The starting design is a helical minibinder of 89 residues, modelled against TsaE, a tRNA threonylcarbamoyladenosine biosynthesis protein from an unclassified member of Candidatus Dependentiae.

Target: MMNKKIGLNELDSFIKNDFLSLLKKYKIFIFIGNLGAGKTTFISRLIDKCGIKEIVSSPTFNYVNIYQNSSGDVFYHFDLYRLDSLNSFLDMGFDEYLLQENSYCFIEWPEVIFALLKEKALIENICTVKFDYDLKNLEKRIISVNPLTALDQNFE

Starting binder: MEKIDKIFDYIFEKYIVLVVEIMEKYKDFSDKQQGIILRIIRDTFQDKFPDFLEEIAESDSEDFFEEVDEFMEELKEDILKKIEKELNQ

The two are predicted to dock like this:
């Protein structure tokens, strides 16, 4: 898939030139990585590149923010850090957002729903985006992007 | 495409499995208790992972799978102990 070592000043070009094409294949993007690694900043810039000019912030307390561009595409930004269980996710009806047509999900702190994401109907639409610091240059980030199906054998 | 990239992918594969395994073990606990367990998992991983990654990236070893597996097993043991302490089981 792809691995990149990028600085914050390179996020816009990486998103434009390398990342946006993935939206043609995947509808769900889960973001994994250390606190402060830049996940929310990346998602904010990604949503901006999708035609959303609103200020984008993490929905830590309300779990999801919803945006729509002029083309009618819908973008769900989830932050599941405070969500207690998979049952809570399902009780709120959030699973209904995951495969709507002309929609995309960007999910921070996806751990609470990992069991749901391995389901066959979803897993082929999921891309993992992993963030960490570049140990050789702490001003840069390592961003690794892989289909979740590349990890499928580990759900045995 | 380096050693570090392969370690990165392998650790997160194991992390996803670890989370599913532990949360299945505690699936009959209340939502509030499951939230506490989940926070323990995430916090413990976040606390230990950067130091491990730095250590293994500086190693001469080309076969990192055993080191990662050992790290993940130690992580699991630590998480389970913290869960029992927090929930008074």
């Amino acid at each position: 898939m792809m691995n990149k070592k990028i600085g914050l000043n390179e996020l816009d070009s990486f998103i434009k030139n390398d990342f946006l094409s993935l939206l043609k294949k995947y509808k769900i993007f889960i973001f994994i990585g250390n606190l402060g690694a830049g996940k929310t900043t990346f998602i904010s810039r990604l949503i901006d590149k999708c035609g959303i000019k609103e200020i984008v912030s993490s929905p830590t307390f309300n779990y999801v923010n919803i945006y729509q561009n002029s083309s009618g595409d819908v973008f769900y930004h989830f932050d599941l850090y405070r969500l207690d269980s998979l049952n809570s996710f399902l009780d709120m009806g959030f699973d209904e957002y995951l495969l709507q047509e002309n929609s995309y999900c960007f999910i921070e702190w996806p751990e609470v729903i990992f069991a749901l994401l391995k389901e066959k109907a979803l897993i082929e639409n999921i891309c993992t985006v992993k963030f960490d610091y570049d140990l050789k240059n702490l001003e840069k980030r390592i961003i690794s992007v892989n289909p979740l199906t590349a990890l499928d054998q580990n759900f045995e | 495409m380096e050693k570090i990239d392969k370690i990165f992918d392998y650790i997160f594969e194991k992390y996803i499995v670890l989370v599913v395994e532990i949360m299945e073990k505690y699936k009959d606990f209340s939502d509030k208790q499951q939230g506490i367990i989940l926070r323990i998992i995430r916090d413990t991983f976040q606390d230990k992972f950067p130091d491990f990654l730095e250590e293994i990236a500086e190693s001469d070893s080309e076969d990192f799978f055993e080191e990662v597996d050992e790290f993940m097993e130690e992580l699991k043991e630590d998480i389970l102990k913290k869960i029992e302490k927090e929930l008074n089981q």

The binder's first helix lays F8 against the target's K130 and D132, F12 against I32 and K130, and I16 against I32, F114 and F155. Its second helix meets the target's loops, with R42 resting on Y81, W109 and E111 and hydrogen bonding to the Y81 backbone. All structures and binding outcomes here are computational estimates, and none has been measured. Each variant is built on, and compared with, the best design so far, called the incumbent.

What does D5Y/M23Q do to the starting design? Predicted binding is greatly improved, and both swaps are kept. The binder's Y5 still touches the target's N3 and now also reaches I142, while Q23 hydrogen bonds to the backbone of the target's E111, where methionine had no lasting contact. Either addition to the first helix could explain the gain.

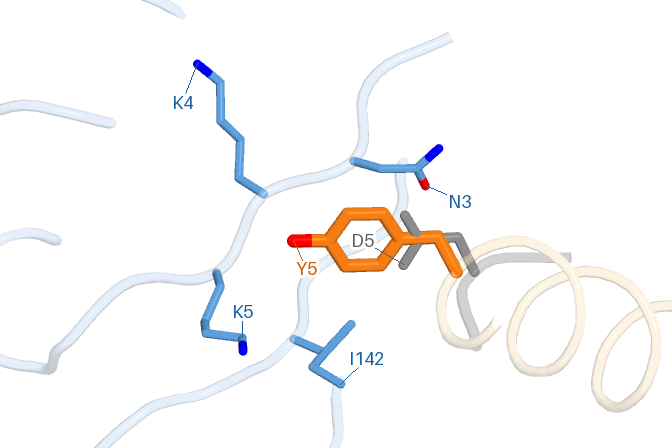
D5Y beside target N3, K4, K5 and I142, with the old side chain gray, the new one orange and target residues blue. In every panel, a dashed line is a polar contact in that particular model; the description keeps to bonds found in a majority of the models.

How does M1D/F8Y compare? Predicted binding is essentially unchanged, so the incumbent stays. The binder's D1 forms a salt bridge with the target's K136. Y8 hydrogen bonds to the target's Y133 backbone but gives up packing against K130, F131 and S144, so gains and losses may cancel.

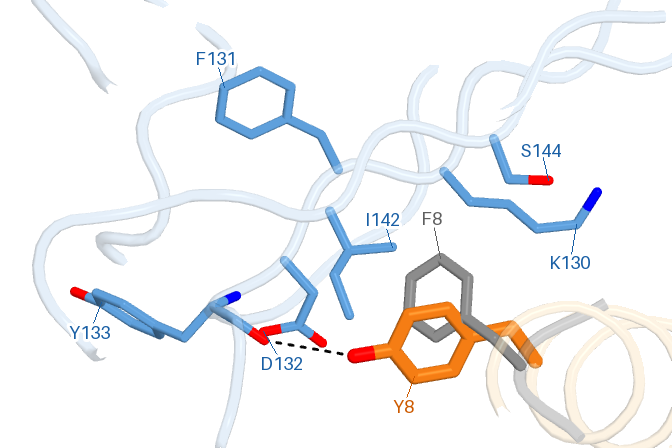
F8Y among target K130, D132, Y133 and I142.

What about M1D/I4L/A57V? This variant improves predicted binding and becomes the incumbent. The binder's D1 pairs with the target's K5, turning methionine's packing into a salt bridge, and L4 settles against the target's I142, which isoleucine only grazed. Position 57 makes no consistent contact before or after, so the changes near the binder's N-terminus are the likelier contributors.

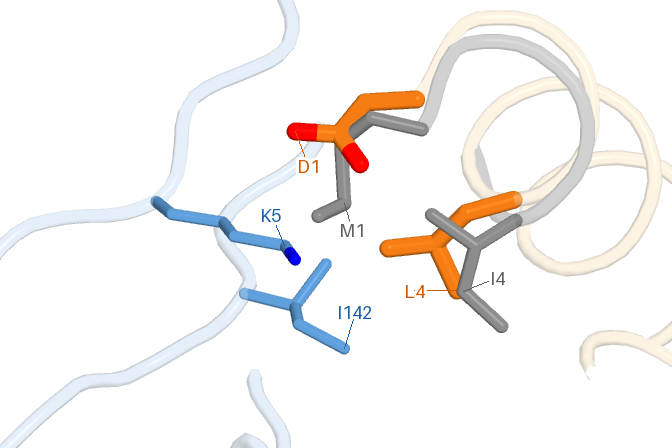
M1D and I4L with target K5 and I142.

What happens with F12Y/Y15N/I16M? Predicted binding is sharply reduced, and no reliable pose emerges. In the incumbent, all three binder positions cover the target's I32, and Y15 also hydrogen bonds to E111. Reworking that largely hydrophobic patch all at once probably spoils the fit, though no single swap can be blamed.

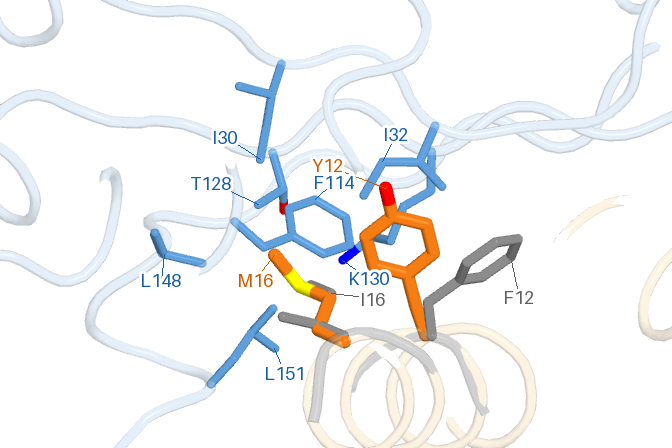
I16M and F12Y overlaid on the earlier pose, near target I32, F114 and K130.

Where does F8Y/E13Y lead? It reduces predicted binding, and the variant is dropped. The binder's Y8 retains only the target's D132, while Y13 shifts from L151 to D152 and F155. The binder's I16 loses F155 and Q23 loses its backbone hydrogen bond, suggesting that the new contacts come at the expense of established ones.

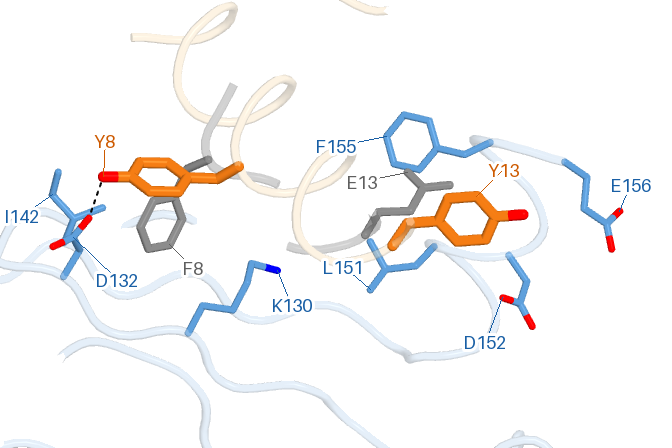
F8Y and E13Y with target D132, I142, D152 and F155.

What follows from F12A/R39E/R42E? A large reduction in predicted binding, with no dependable pose. Alanine removes the ring that covered the target's I32 and K130. The glutamates replace binder arginines that lay against the target's D84 and E111, so lost packing and charge repulsion are both plausible causes.

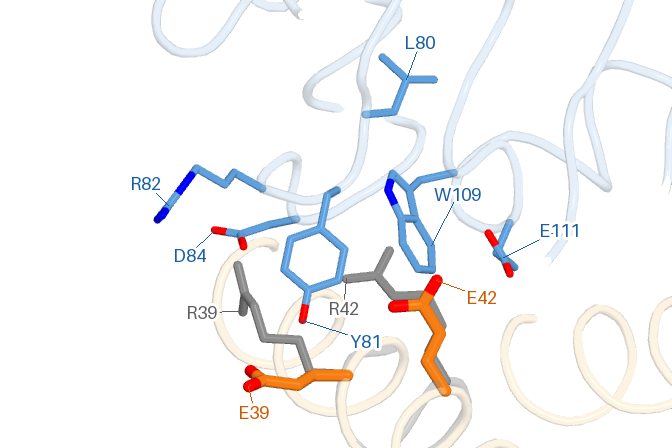
R42E and R39E overlaid on the earlier pose, near target Y81, D84, W109 and E111.

How does Y5D/K32L/R42S fare? Predicted binding is greatly reduced, and the binder adopts a different pose. Its D5 loses the target's N3 and I142, and S42 retains only W109 of the arginine's partners. L32 now meets the target's F114, L148 and F155, but that hydrophobic contact belongs to the new pose and apparently cannot compensate.

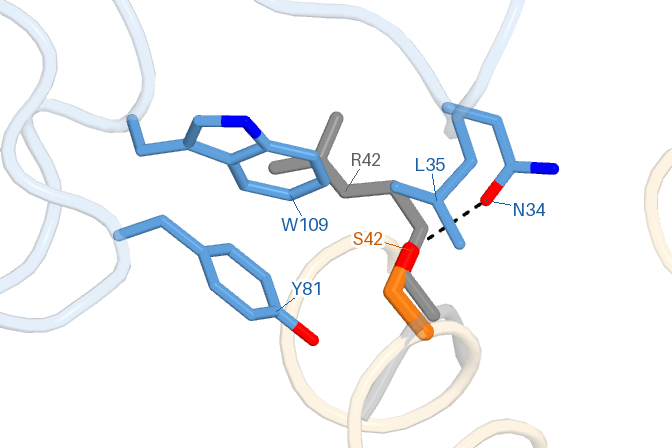
R42S near target N34, L35, Y81 and W109, with the old binder overlaid on the new pose.

What is the effect of F8D/F12Y/E54W? The incumbent holds, since predicted binding is reduced. The binder's D8 forms a salt bridge with the target's K130, but abandons the ring's packing and sits near the likewise negative D132, probably a poor trade. Y12 keeps its packing and adds a hydrogen bond to D132, while W54 touches the target's L135 as glutamate did.

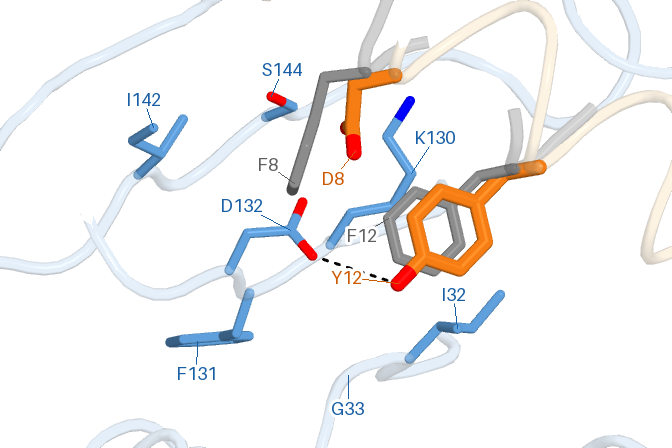
F8D and F12Y with target I32, K130, D132 and I142.

What comes of E13Y/P50L? Predicted binding is reduced. The binder's Y13 leaves the target's L151 for F155, while L50, like the proline, only brushes the target. Once more the binder's I16 loses F155 and Q23 its hydrogen bond, hinting that Y13 fits poorly with the rest of the helix as it stands.

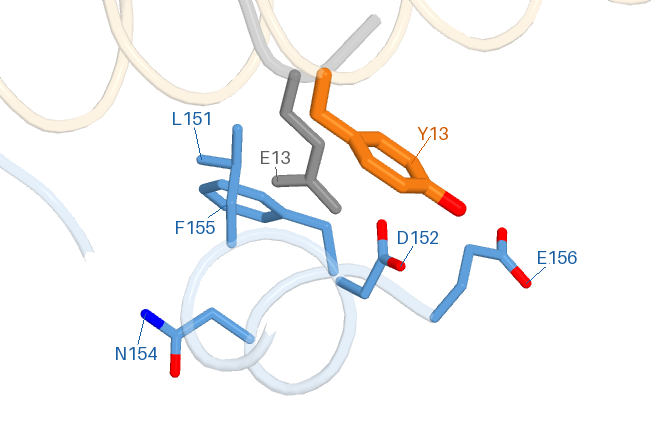
E13Y beside target L151, D152 and F155.

What does R39E/D43H change? Predicted binding stays about level, and neither swap is kept. The binder loses its salt bridge from position 39 to the target's D84, and H43 makes no lasting contact where aspartate skimmed Y81. That bridge therefore looks dispensable, which points to F12A or R42E in the earlier variant containing R39E.

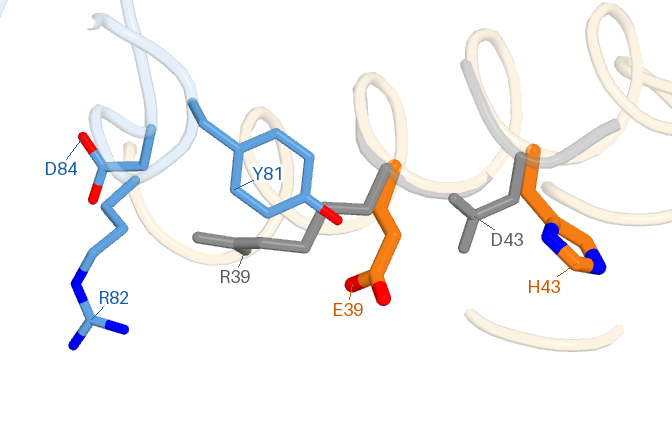
R39E and D43H near target Y81, R82 and D84.

And Y15F/D31E/L38I/R42Y? Predicted binding is heavily reduced, leaving no trustworthy pose. The binder's F15 lacks the hydroxyl that bonded to the target's E111, and Y42 lacks arginine's positive charge beside that same residue. E31 and I38 reshape side chains that met the target's S85 and V112, so several modest changes may add up.

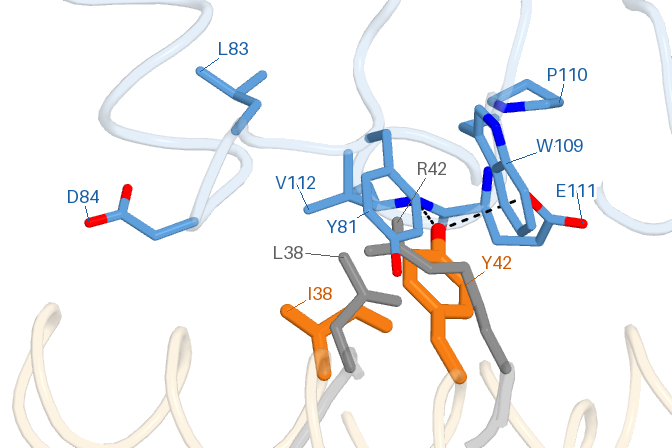
R42Y and L38I with target Y81, W109, E111 and V112.

How does E13Y/I16V/V20L/F49A turn out? Predicted binding is improved, and all four swaps pass into the incumbent. The binder's Y13 now touches both L151 and F155 on the target, the smaller V16 sits on F114 and L151, and the longer L20 spans F114, A115 and K118. A49 gives up contact with the target's D132. Since E13Y accompanied losses before, its value may depend on these neighbours, though no swap is isolated.

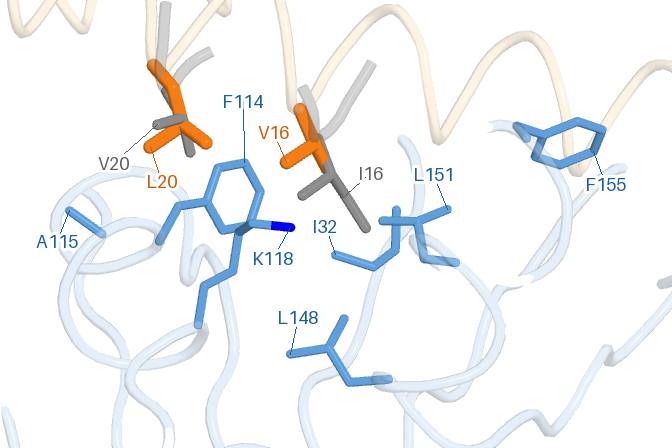
I16V and V20L with target F114, A115, K118 and L151.

What does F8E/Y13R/R42E bring? A steep reduction in predicted binding, without a credible pose. The binder's E8 and E42 put negative charge at positions that faced the target's acidic D132 and E111, while R13 replaces a ring lying on L151 and F155. Each looks chemically mismatched.

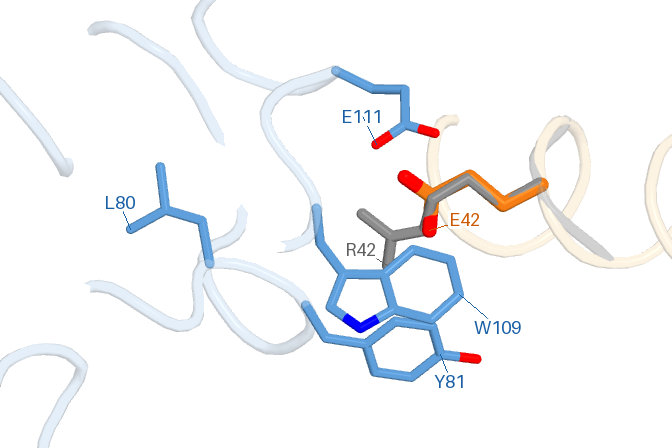
R42E overlaid on the earlier pose, near target Y81, W109 and E111.

What happens with K14R/E21D? Predicted binding is much the same, and the incumbent remains. Both swaps preserve charge at first-helix positions that make no sustained contact with the target, so there is presumably little to gain or lose.

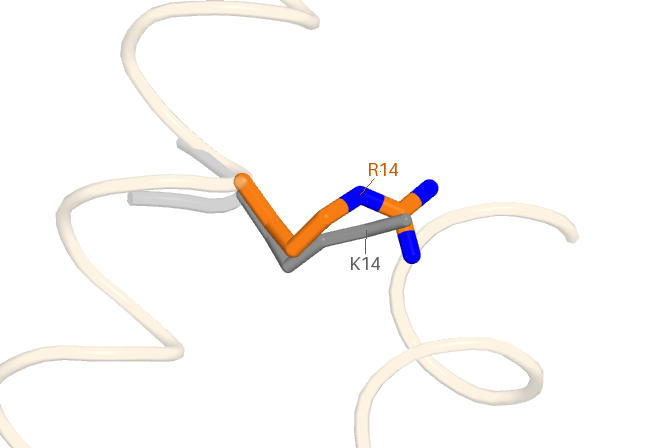
K14R, with no target residue close enough to draw.

What about Y5F/R42T? This pair reduces predicted binding. The binder's F5 keeps the target's N3 and I142 and adds K4 and S144. T42 still touches the target's W109 and E111, but loses Y81 and the hydrogen bond to its backbone. The shorter, uncharged threonine is the likelier cause, consistent with the other replacements of R42.

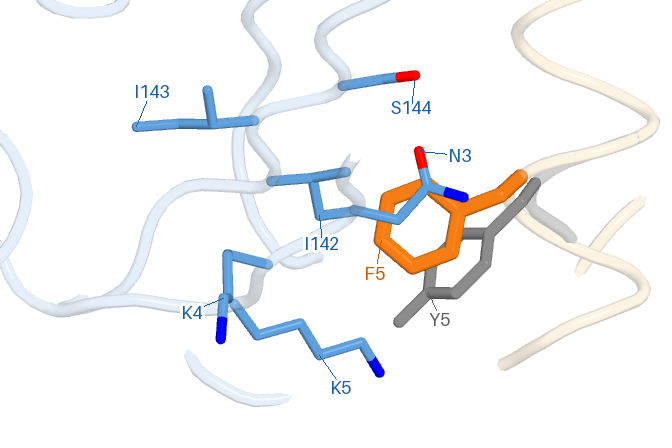
Y5F beside target N3, K4, I142 and S144.

How does K6R/F8Y/Q46A compare? Predicted binding is about unchanged, so nothing is carried forward. The binder's R6 stays peripheral, Y8 keeps its packing and adds a hydrogen bond to the target's Y133 backbone, and A46 loses most of glutamine's contact with N34 and W109. Either these changes are minor or they offset one another.

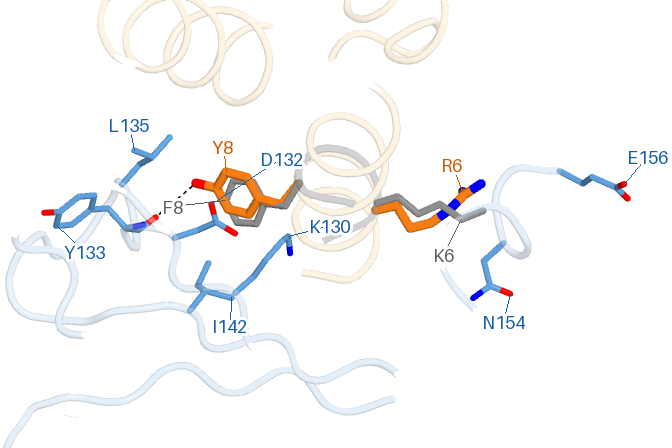
F8Y and K6R with target D132, Y133, I142 and E156.

Where does D9S/L20E/Q46S lead? Predicted binding is greatly reduced. The binder's S9 loses the salt bridge to the target's K130, and E20 trades packing on F114 and A115 for a salt bridge with K118. S46 hydrogen bonds to the target's N34, but the binder's Y5 and F8 lose contacts. Since alanine was tolerated at 46, the first-helix swaps are the stronger suspects.

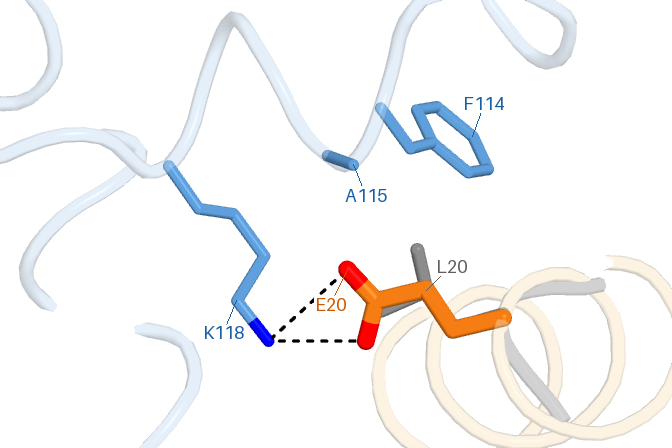
L20E beside target F114, A115 and K118.

What results from L4M/F12N/V16I? Predicted binding is sharply reduced. The binder's N12 keeps only the target's K130, losing I32, T128 and L151, and the salt bridge from the binder's D9 disappears. M4 gains contact with the target's I142, and I16 trades L151 for I32. Earlier incumbents carried I16, so the small polar residue at 12 is the leading suspect.

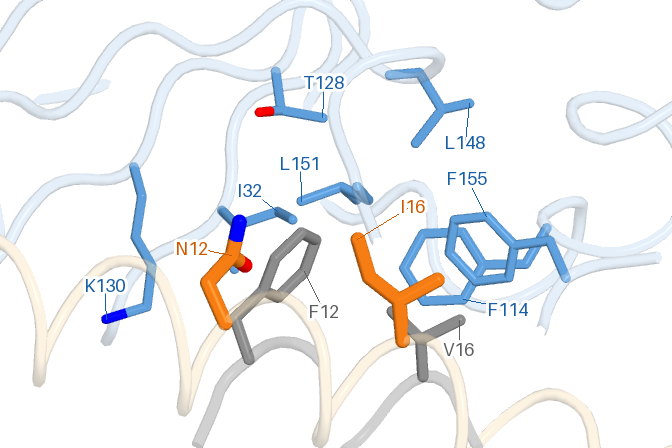
F12N and V16I with target I32, F114, K130 and L151.

The best design overall carries M1D/I4L/D5Y/E13Y/I16V/V20L/M23Q/F49A/A57V. Its interface is confidently modelled, and its predicted binding is greatly improved over the start.

Final binder: DEKLYKIFDYIFYKYVVLVLEIQEKYKDFSDKQQGIILRIIRDTFQDKAPDFLEEIVESDSEDFFEEVDEFMEELKEDILKKIEKELNQ

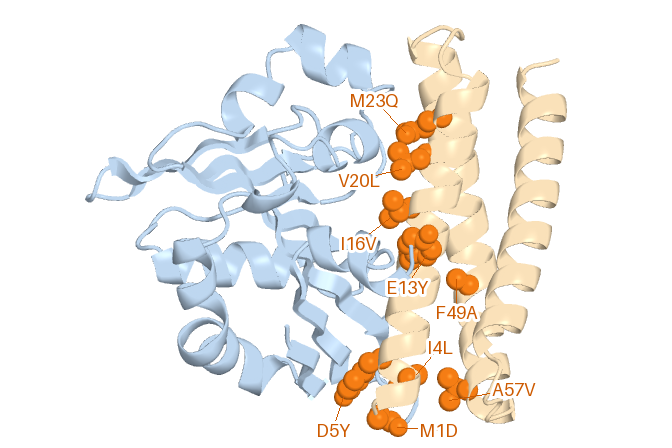
The final complex, with the target pale blue, the binder pale orange and side chains that differ from the start as orange spheres.

For this target, the predictions favor a first helix with aromatic rings at binder positions 5 and 8, over the target's I142, and phenylalanine at 12, over I32 and K130. They also favor Y13, V16 and L20 as a set against the target's F114, L151 and F155. The binder's D1 and D9 complement the target's K5 and K130, while Y15 and Q23 hydrogen bond to E111. On the second helix, the preference is for arginine at 42, long and positive against the target's Y81, W109 and E111; binder positions 14, 21, 39, 43 and 46 appear more forgiving.

Most of these preferences are inferred from combined swaps. The changes to avoid, by these predictions, are acids at binder positions 8, 20 or 42, small or strongly polar residues at 12, and giving up established packing for a new salt bridge.